# Mutations in a minibinder against a Corynebacterium DUF2283 domain-containing protein

Target sequence: MKFTFEVPAPLQQVAPISYYESLLSNYRYRDISFLEMSTTGKILGECTIGENNYTIQGSECDGLISSIEILDVREADSFLDIPLSLPNRKFVKALKDLSIEFKHDRDGINIHHENRVIALSYQFGKVAAICWASE

Starting binder sequence: SNYSDEWEVLEYQRLGNGKYLVILREKKTGKEYSFLLTPERIDYIKREAKRRGMEFYDYLIDYRRDN

Co-folded model of the target and the binder:
């Protein structure tokens, strides 16, 4: 999948978490199936995006979805056309070449774009998760 | 408690897709870390933590940051 600053289209249809808490757990959106609610109140689901099925996590603030996270990006995936298979150091270098403002540390990368934070989280030396969050 | 000195385990749960959701909170900062791990990856982390004389969660965070 080619990820960008925009929330993937199938994930833009996720209703507020409070709406789902009032409905039966077996409701589905077109491209999303819910797995379960976490013990900390996060929505956990699966979503087909492009050719792949991803595990997603949703978080809520004030009755609205405040963030959507893909927890298991794939080796063939990219962010802003940068391969997610790259080691962290090479990924950060390629990202710097795009002349966008971001901060990074040993845990990942935060990009502020149009009142949104896109957080790329490292696991095992690579980007493993992408979160789109409202500021 | 069953927590390490540095980490609180908020979630350790097998999902319907066979993967495990692990959520840790760093006690000092309140920062949360989410992991989606296969059983094979969990077994690897257990073995490496034991070999290194580390707690599972301490190694999981260190391994996340190494490479």

The site on this DUF2283 protein spans strand residues, including F34, E36, S38, L44, E46 and T55, and loop residues, including T39, T40, L71, D72, R106, D107 and F124. The 67-residue binder faces it with strands, loops and helices. All structures and outcomes here are computed, with binding predicted from a modelled interface and never measured. Each trial is compared with the incumbent, the best design so far.

1. What does Y33->L do in the binder's third strand? Predicted binding is improved, and the variant becomes the incumbent. Tyrosine both hydrogen-bonds to target D107 and rests against it, while leucine keeps only the packing. The hydrogen bond seems dispensable, though the contacts do not explain the gain.

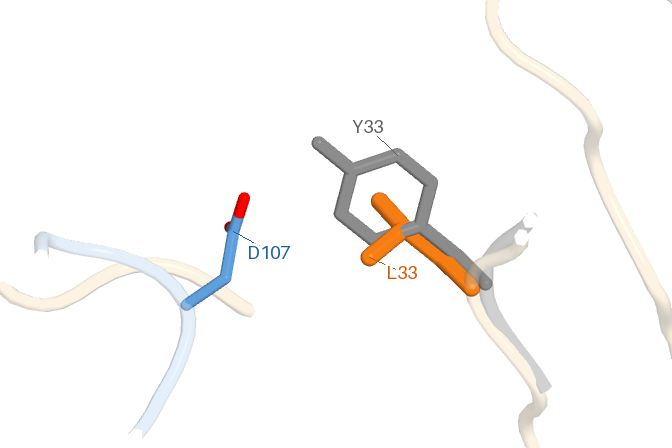
Y33->L beside target D107, with the old side chain gray, the new one orange and the target's residues blue. These views use one predicted model apiece and draw its polar contacts as dashes; a bond that most other predictions lack is treated as absent in the text.

2. How does N17->Y fare in the loop after the first strand? It scores below the incumbent. Asparagine hydrogen-bonds to target E46 and T55. Tyrosine keeps the T55 bond but merely lies against E46 and F34, and binder L33 loses touch with target D107. Ring packing may be a poor substitute for a polar link to E46.

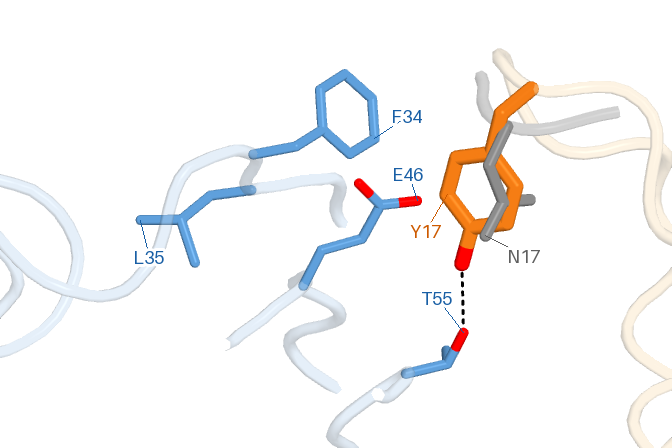
N17->Y with target F34, L35, E46 and T55.

3. What follows from K19->H in the second strand? The modelled interface deteriorates. Lysine forms a salt bridge with target D72, whereas the shorter, mostly neutral histidine finds no lasting partner. Binder N17 also loses its hydrogen bond to target T55, which may add to the cost.

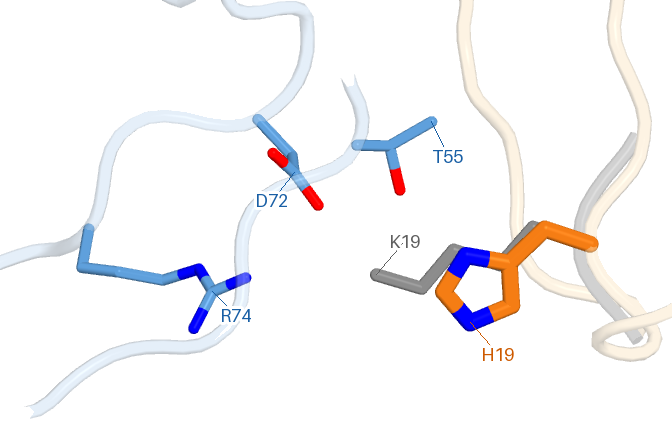
K19->H with target T55, D72 and R74.

4. What if the first strand takes both E11->T and L15->T? Predicted binding is reduced. Glutamate hydrogen-bonds to target S38, T39 and T40, including the loop's backbone, and threonine holds none of this network. Binder position 15 trades packing against target E36 for a glancing contact with L44, and binder G16 loses its backbone bond to E36. Either mutation could be responsible.

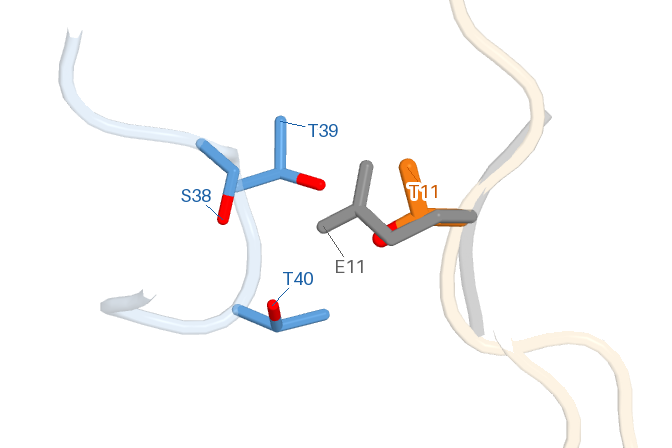
E11->T with target S38, T39 and T40.

5. How do L15->Q and L21->H, in the first and second strands, compare with the incumbent? They score below it. The leucines lie against target E36 and L44 respectively, but the variant cannot be placed reliably, so its contacts are unknown. Polar side chains may suit this surface poorly, though neither mutation is tested alone.

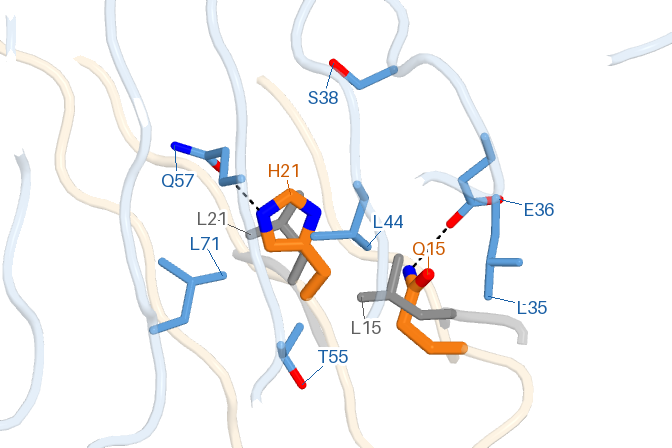
L21->H and L15->Q with target L35, E36, S38, L44, T55, Q57 and L71.

6. What comes of R64->L in the second helix? The modelled interface improves greatly, and the mutation is carried forward. Arginine makes a salt bridge with target D107 and hydrogen bonds to the backbone of D107 and Y122; leucine has no persistent target contact. Elsewhere, binder R65 and N67 gain backbone hydrogen bonds to target R106 and F124 respectively, and binder L10 meets target T40, while binder L37 and R65 lose some packing. Removing the arginine may let the binder's tail settle more favorably.

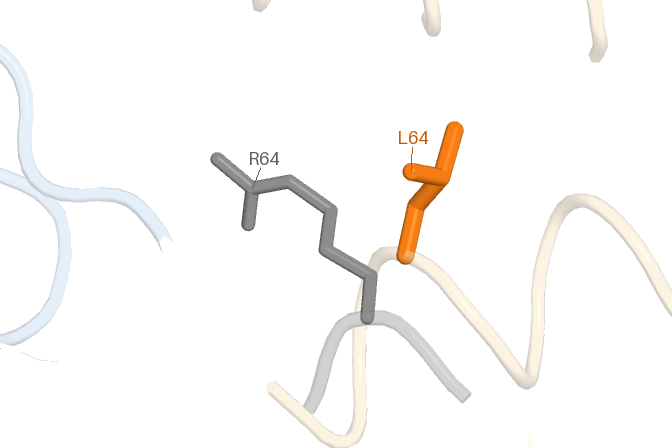
R64->L, with the old binder laid onto the new pose and no target residue near enough to draw.

7. What happens with E32->F in the third strand and R65->Y in the second helix? Predicted binding is sharply reduced. Binder E32 loses its salt bridge to target K42, which phenylalanine only grazes. Tyrosine lies against target R106 but gives up arginine's salt bridge to D107. Binder E11 also loses hydrogen bonds to target S38 and T40. The missing charge pairs are a plausible cause, in unknown shares.

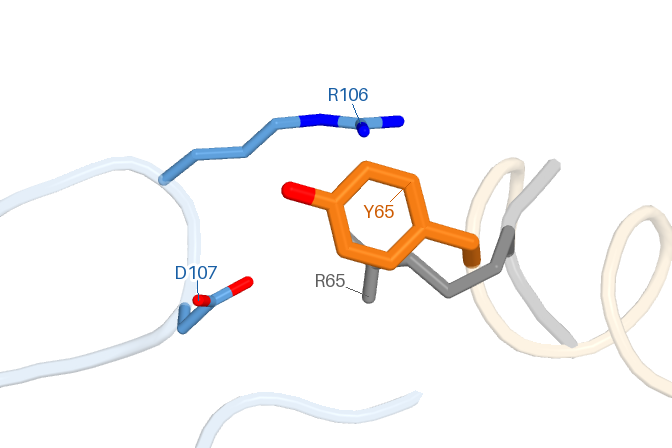
R65->Y with target R106 and D107.

8. Where does Q13->R in the first strand, paired with R65->K, leave the design? It scores about level with the incumbent, which stays. Arginine turns a hydrogen bond with target E36 into a salt bridge, and lysine preserves the bridge to target D107. Binder E11 loses hydrogen bonds to target S38 and T40, perhaps offsetting any gain.

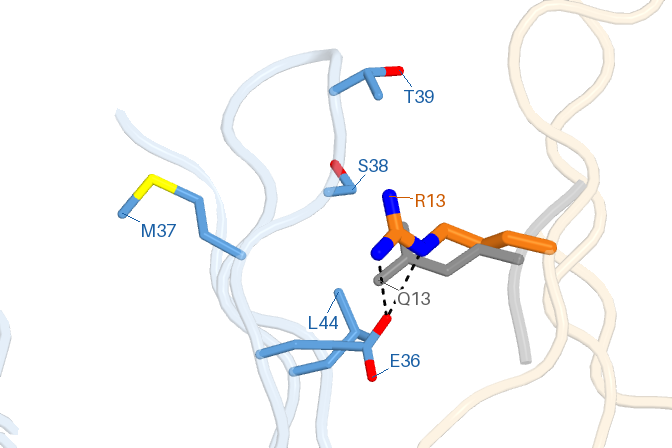
Q13->R with target E36, M37, S38, T39 and L44.

9. What about G16->H in the loop, together with S34->H in the third strand? Predicted binding is essentially unchanged, and neither is kept. Binder H16 retains glycine's backbone bond to target E36 and adds packing against F34 and E36. Binder H34 keeps serine's hydrogen bond to target Q57 and adds bonds to E69 and Q123. The extra contacts bring no evident benefit.

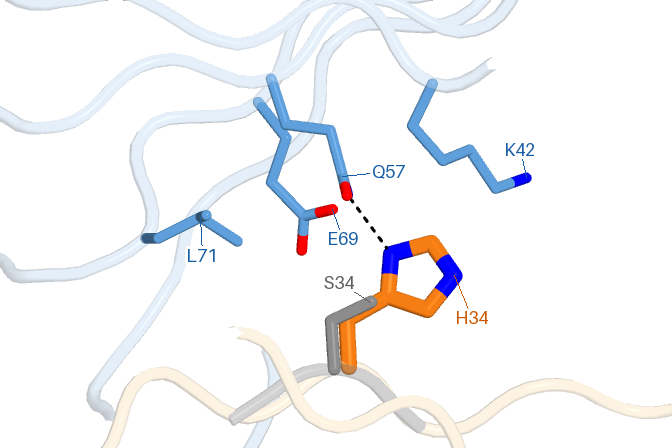
S34->H with target K42, Q57, E69 and L71.

10. Does R41->V in the first helix alter the prediction? The modelled interface holds about steady, and the incumbent remains. Arginine only brushes target F124 and valine makes no stable contact, so there is probably little to lose here.

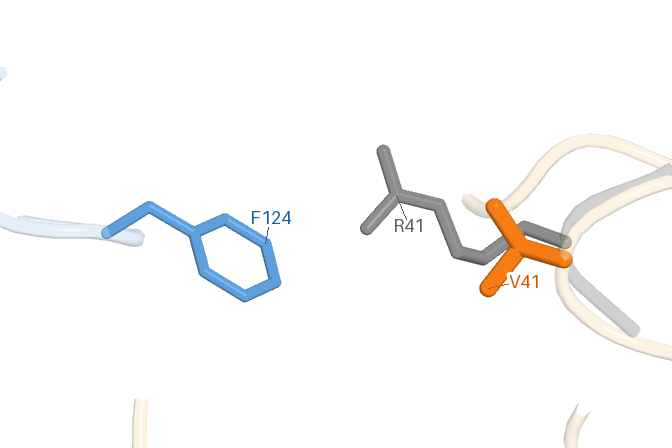
R41->V with target F124.

11. How does G16->K compare? It scores about the same and is not adopted. Lysine keeps the backbone bond to target E36, lies along L35 and E36, and hydrogen-bonds to the backbone of L35. This binder position appears to have room for a side chain without needing one.

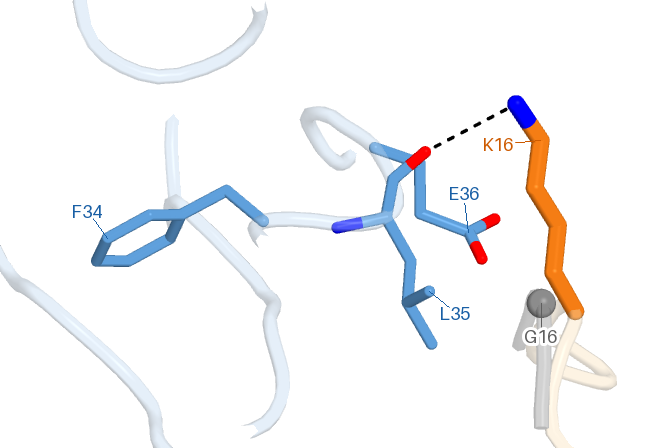
G16->K with target F34, L35 and E36.

12. What is the effect of R65->W in the second helix? Predicted binding is reduced. Tryptophan keeps the backbone bond to target R106 and replaces a like-charge encounter there with packing, but the salt bridge to target D107 disappears. Together with the tyrosine and lysine variants, this suggests that the bridge outweighs the nearby repulsion.

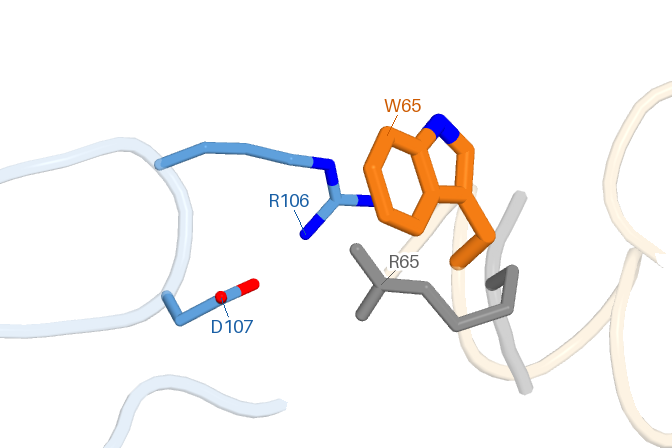
R65->W with target R106 and D107.

13. What do E11->Q and N17->L do together? The modelled interface deteriorates severely. Glutamine resembles glutamate in size but lacks its charge, and the hydrogen bonds to target S38, T39 and T40 vanish. Leucine's side chain cannot hydrogen-bond to target E46 or T55, and only skims E46. Binder Q13 and L15 lose contacts too. Both mutations may contribute, since each removes a polar anchor.

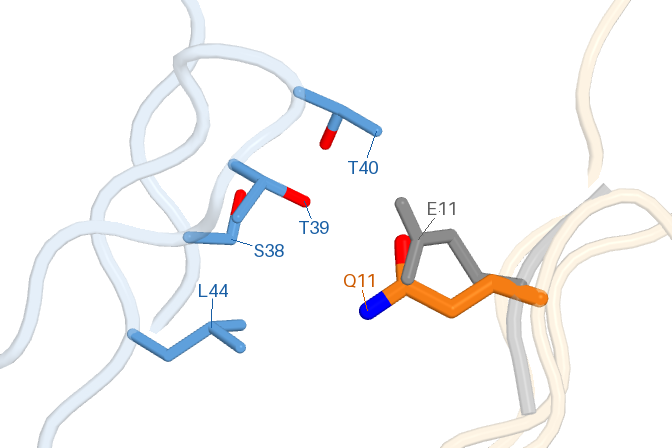
E11->Q with target S38, T39, T40 and L44.

14. How does the design respond to Q13->W in the first strand and F35->Y in the third? It scores above the incumbent and replaces it. Tryptophan keeps glutamine's hydrogen bond to target E36 and its contact with S38, while extending to T39 and L44. Tyrosine sits against target Q123 as phenylalanine does, and binder E11 loses a hydrogen bond to target T39. The broader packing of binder W13 could explain the gain, but the two mutations are not separated.

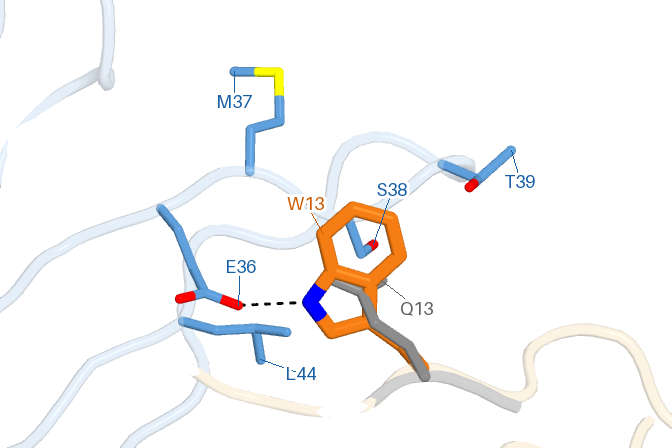
Q13->W with target E36, M37, S38, T39 and L44.

15. What does L36->R bring to the third strand? Predicted binding is greatly reduced. Leucine nestles against target T55, L71 and D72, and with arginine the binder has no dependable placement. Although D72 offers an opposite charge, the spot probably needs a compact, nonpolar side chain.

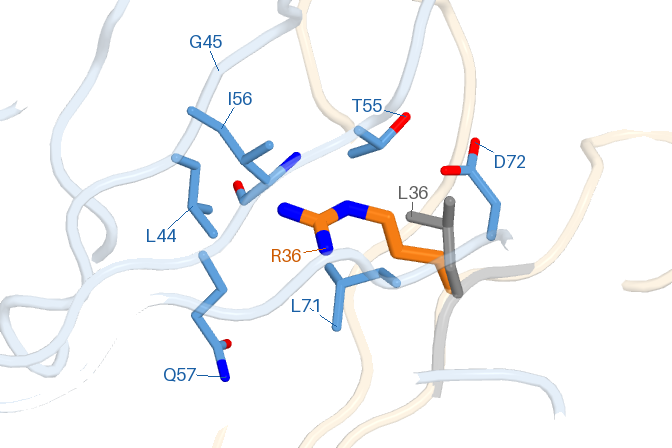
L36->R, with the variant laid onto the earlier design's pose, among target L44, G45, T55, I56, Q57, L71 and D72.

16. What happens when N17->Q lengthens the loop's amide side chain by one carbon? The variant scores below the incumbent. Glutamine keeps the hydrogen bond to target T55 but touches E46 without bonding to it, and binder positions 15 and 17 both lose contact with target F34. As with tyrosine and leucine, the missing E46 bond is a likely factor.

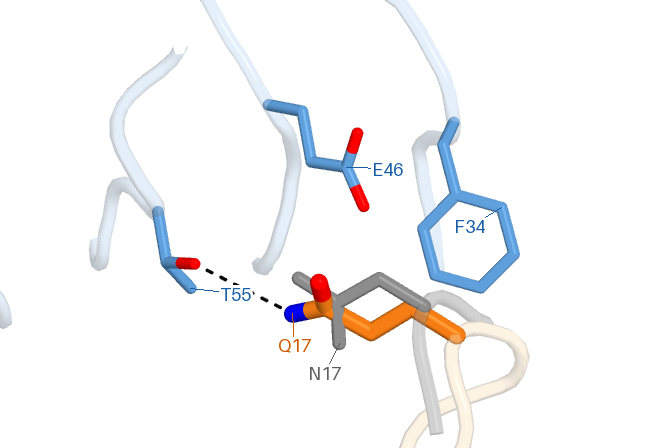
N17->Q with target F34, E46 and T55.

17. And what of G16->W with N17->K in the same loop? Predicted binding is about unchanged, so the incumbent stands. Tryptophan gives up the backbone bond to target E36, but spreads over the surface from F34 to T55 and hydrogen-bonds to E46. Lysine replaces asparagine's hydrogen bonds with a salt bridge to target E46. Binder K19 swaps its bridge with target D72 for a hydrogen bond to T55, so gains and losses may cancel.

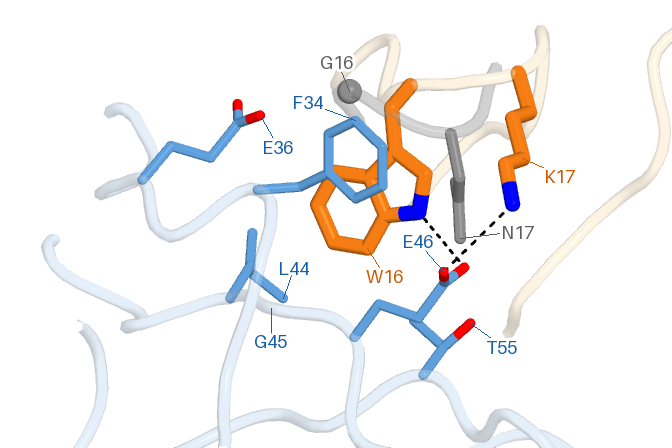
G16->W and N17->K with target F34, E36, L44, G45, E46 and T55.

The best design overall comes from trial 14 and carries Q13->W, Y33->L, F35->Y and R64->L. Its interface is modelled with confidence, and its predicted binding is far better than that of the starting design.

Final binder sequence: SNYSDEWEVLEYWRLGNGKYLVILREKKTGKELSYLLTPERIDYIKREAKRRGMEFYDYLIDYLRDN

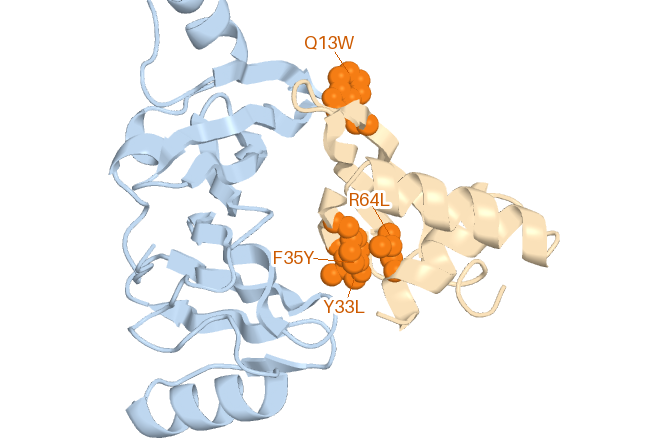
The whole final complex, with the target pale blue, the binder pale orange and the side chains that differ from the start as orange spheres.

What does this target want from a binder? The predictions favor well-matched polar anchors: binder E11 at target S38, T39 and T40, binder N17 at target E46 and T55, binder K19 at target D72, and a positive side chain at binder position 65 for target D107. Binder E32 opposite target K42 may also matter, though the evidence for it and for E11 comes from paired mutations.

Among these anchors, the predictions favor leucine at binder position 36 against target T55 and L71 and, less certainly, leucines at 15 and 21 against target L44. They also favor binder W13 together with Y35, and leucines at 33 and 64. Binder positions 16, 34 and 41 tolerate the substitutions tried without a predicted gain. The changes to avoid are arginine at 36, aromatic rings at 65, histidine at 19, side chains at 17 that lose the polar link to target E46, and probably neutral replacements for binder E11.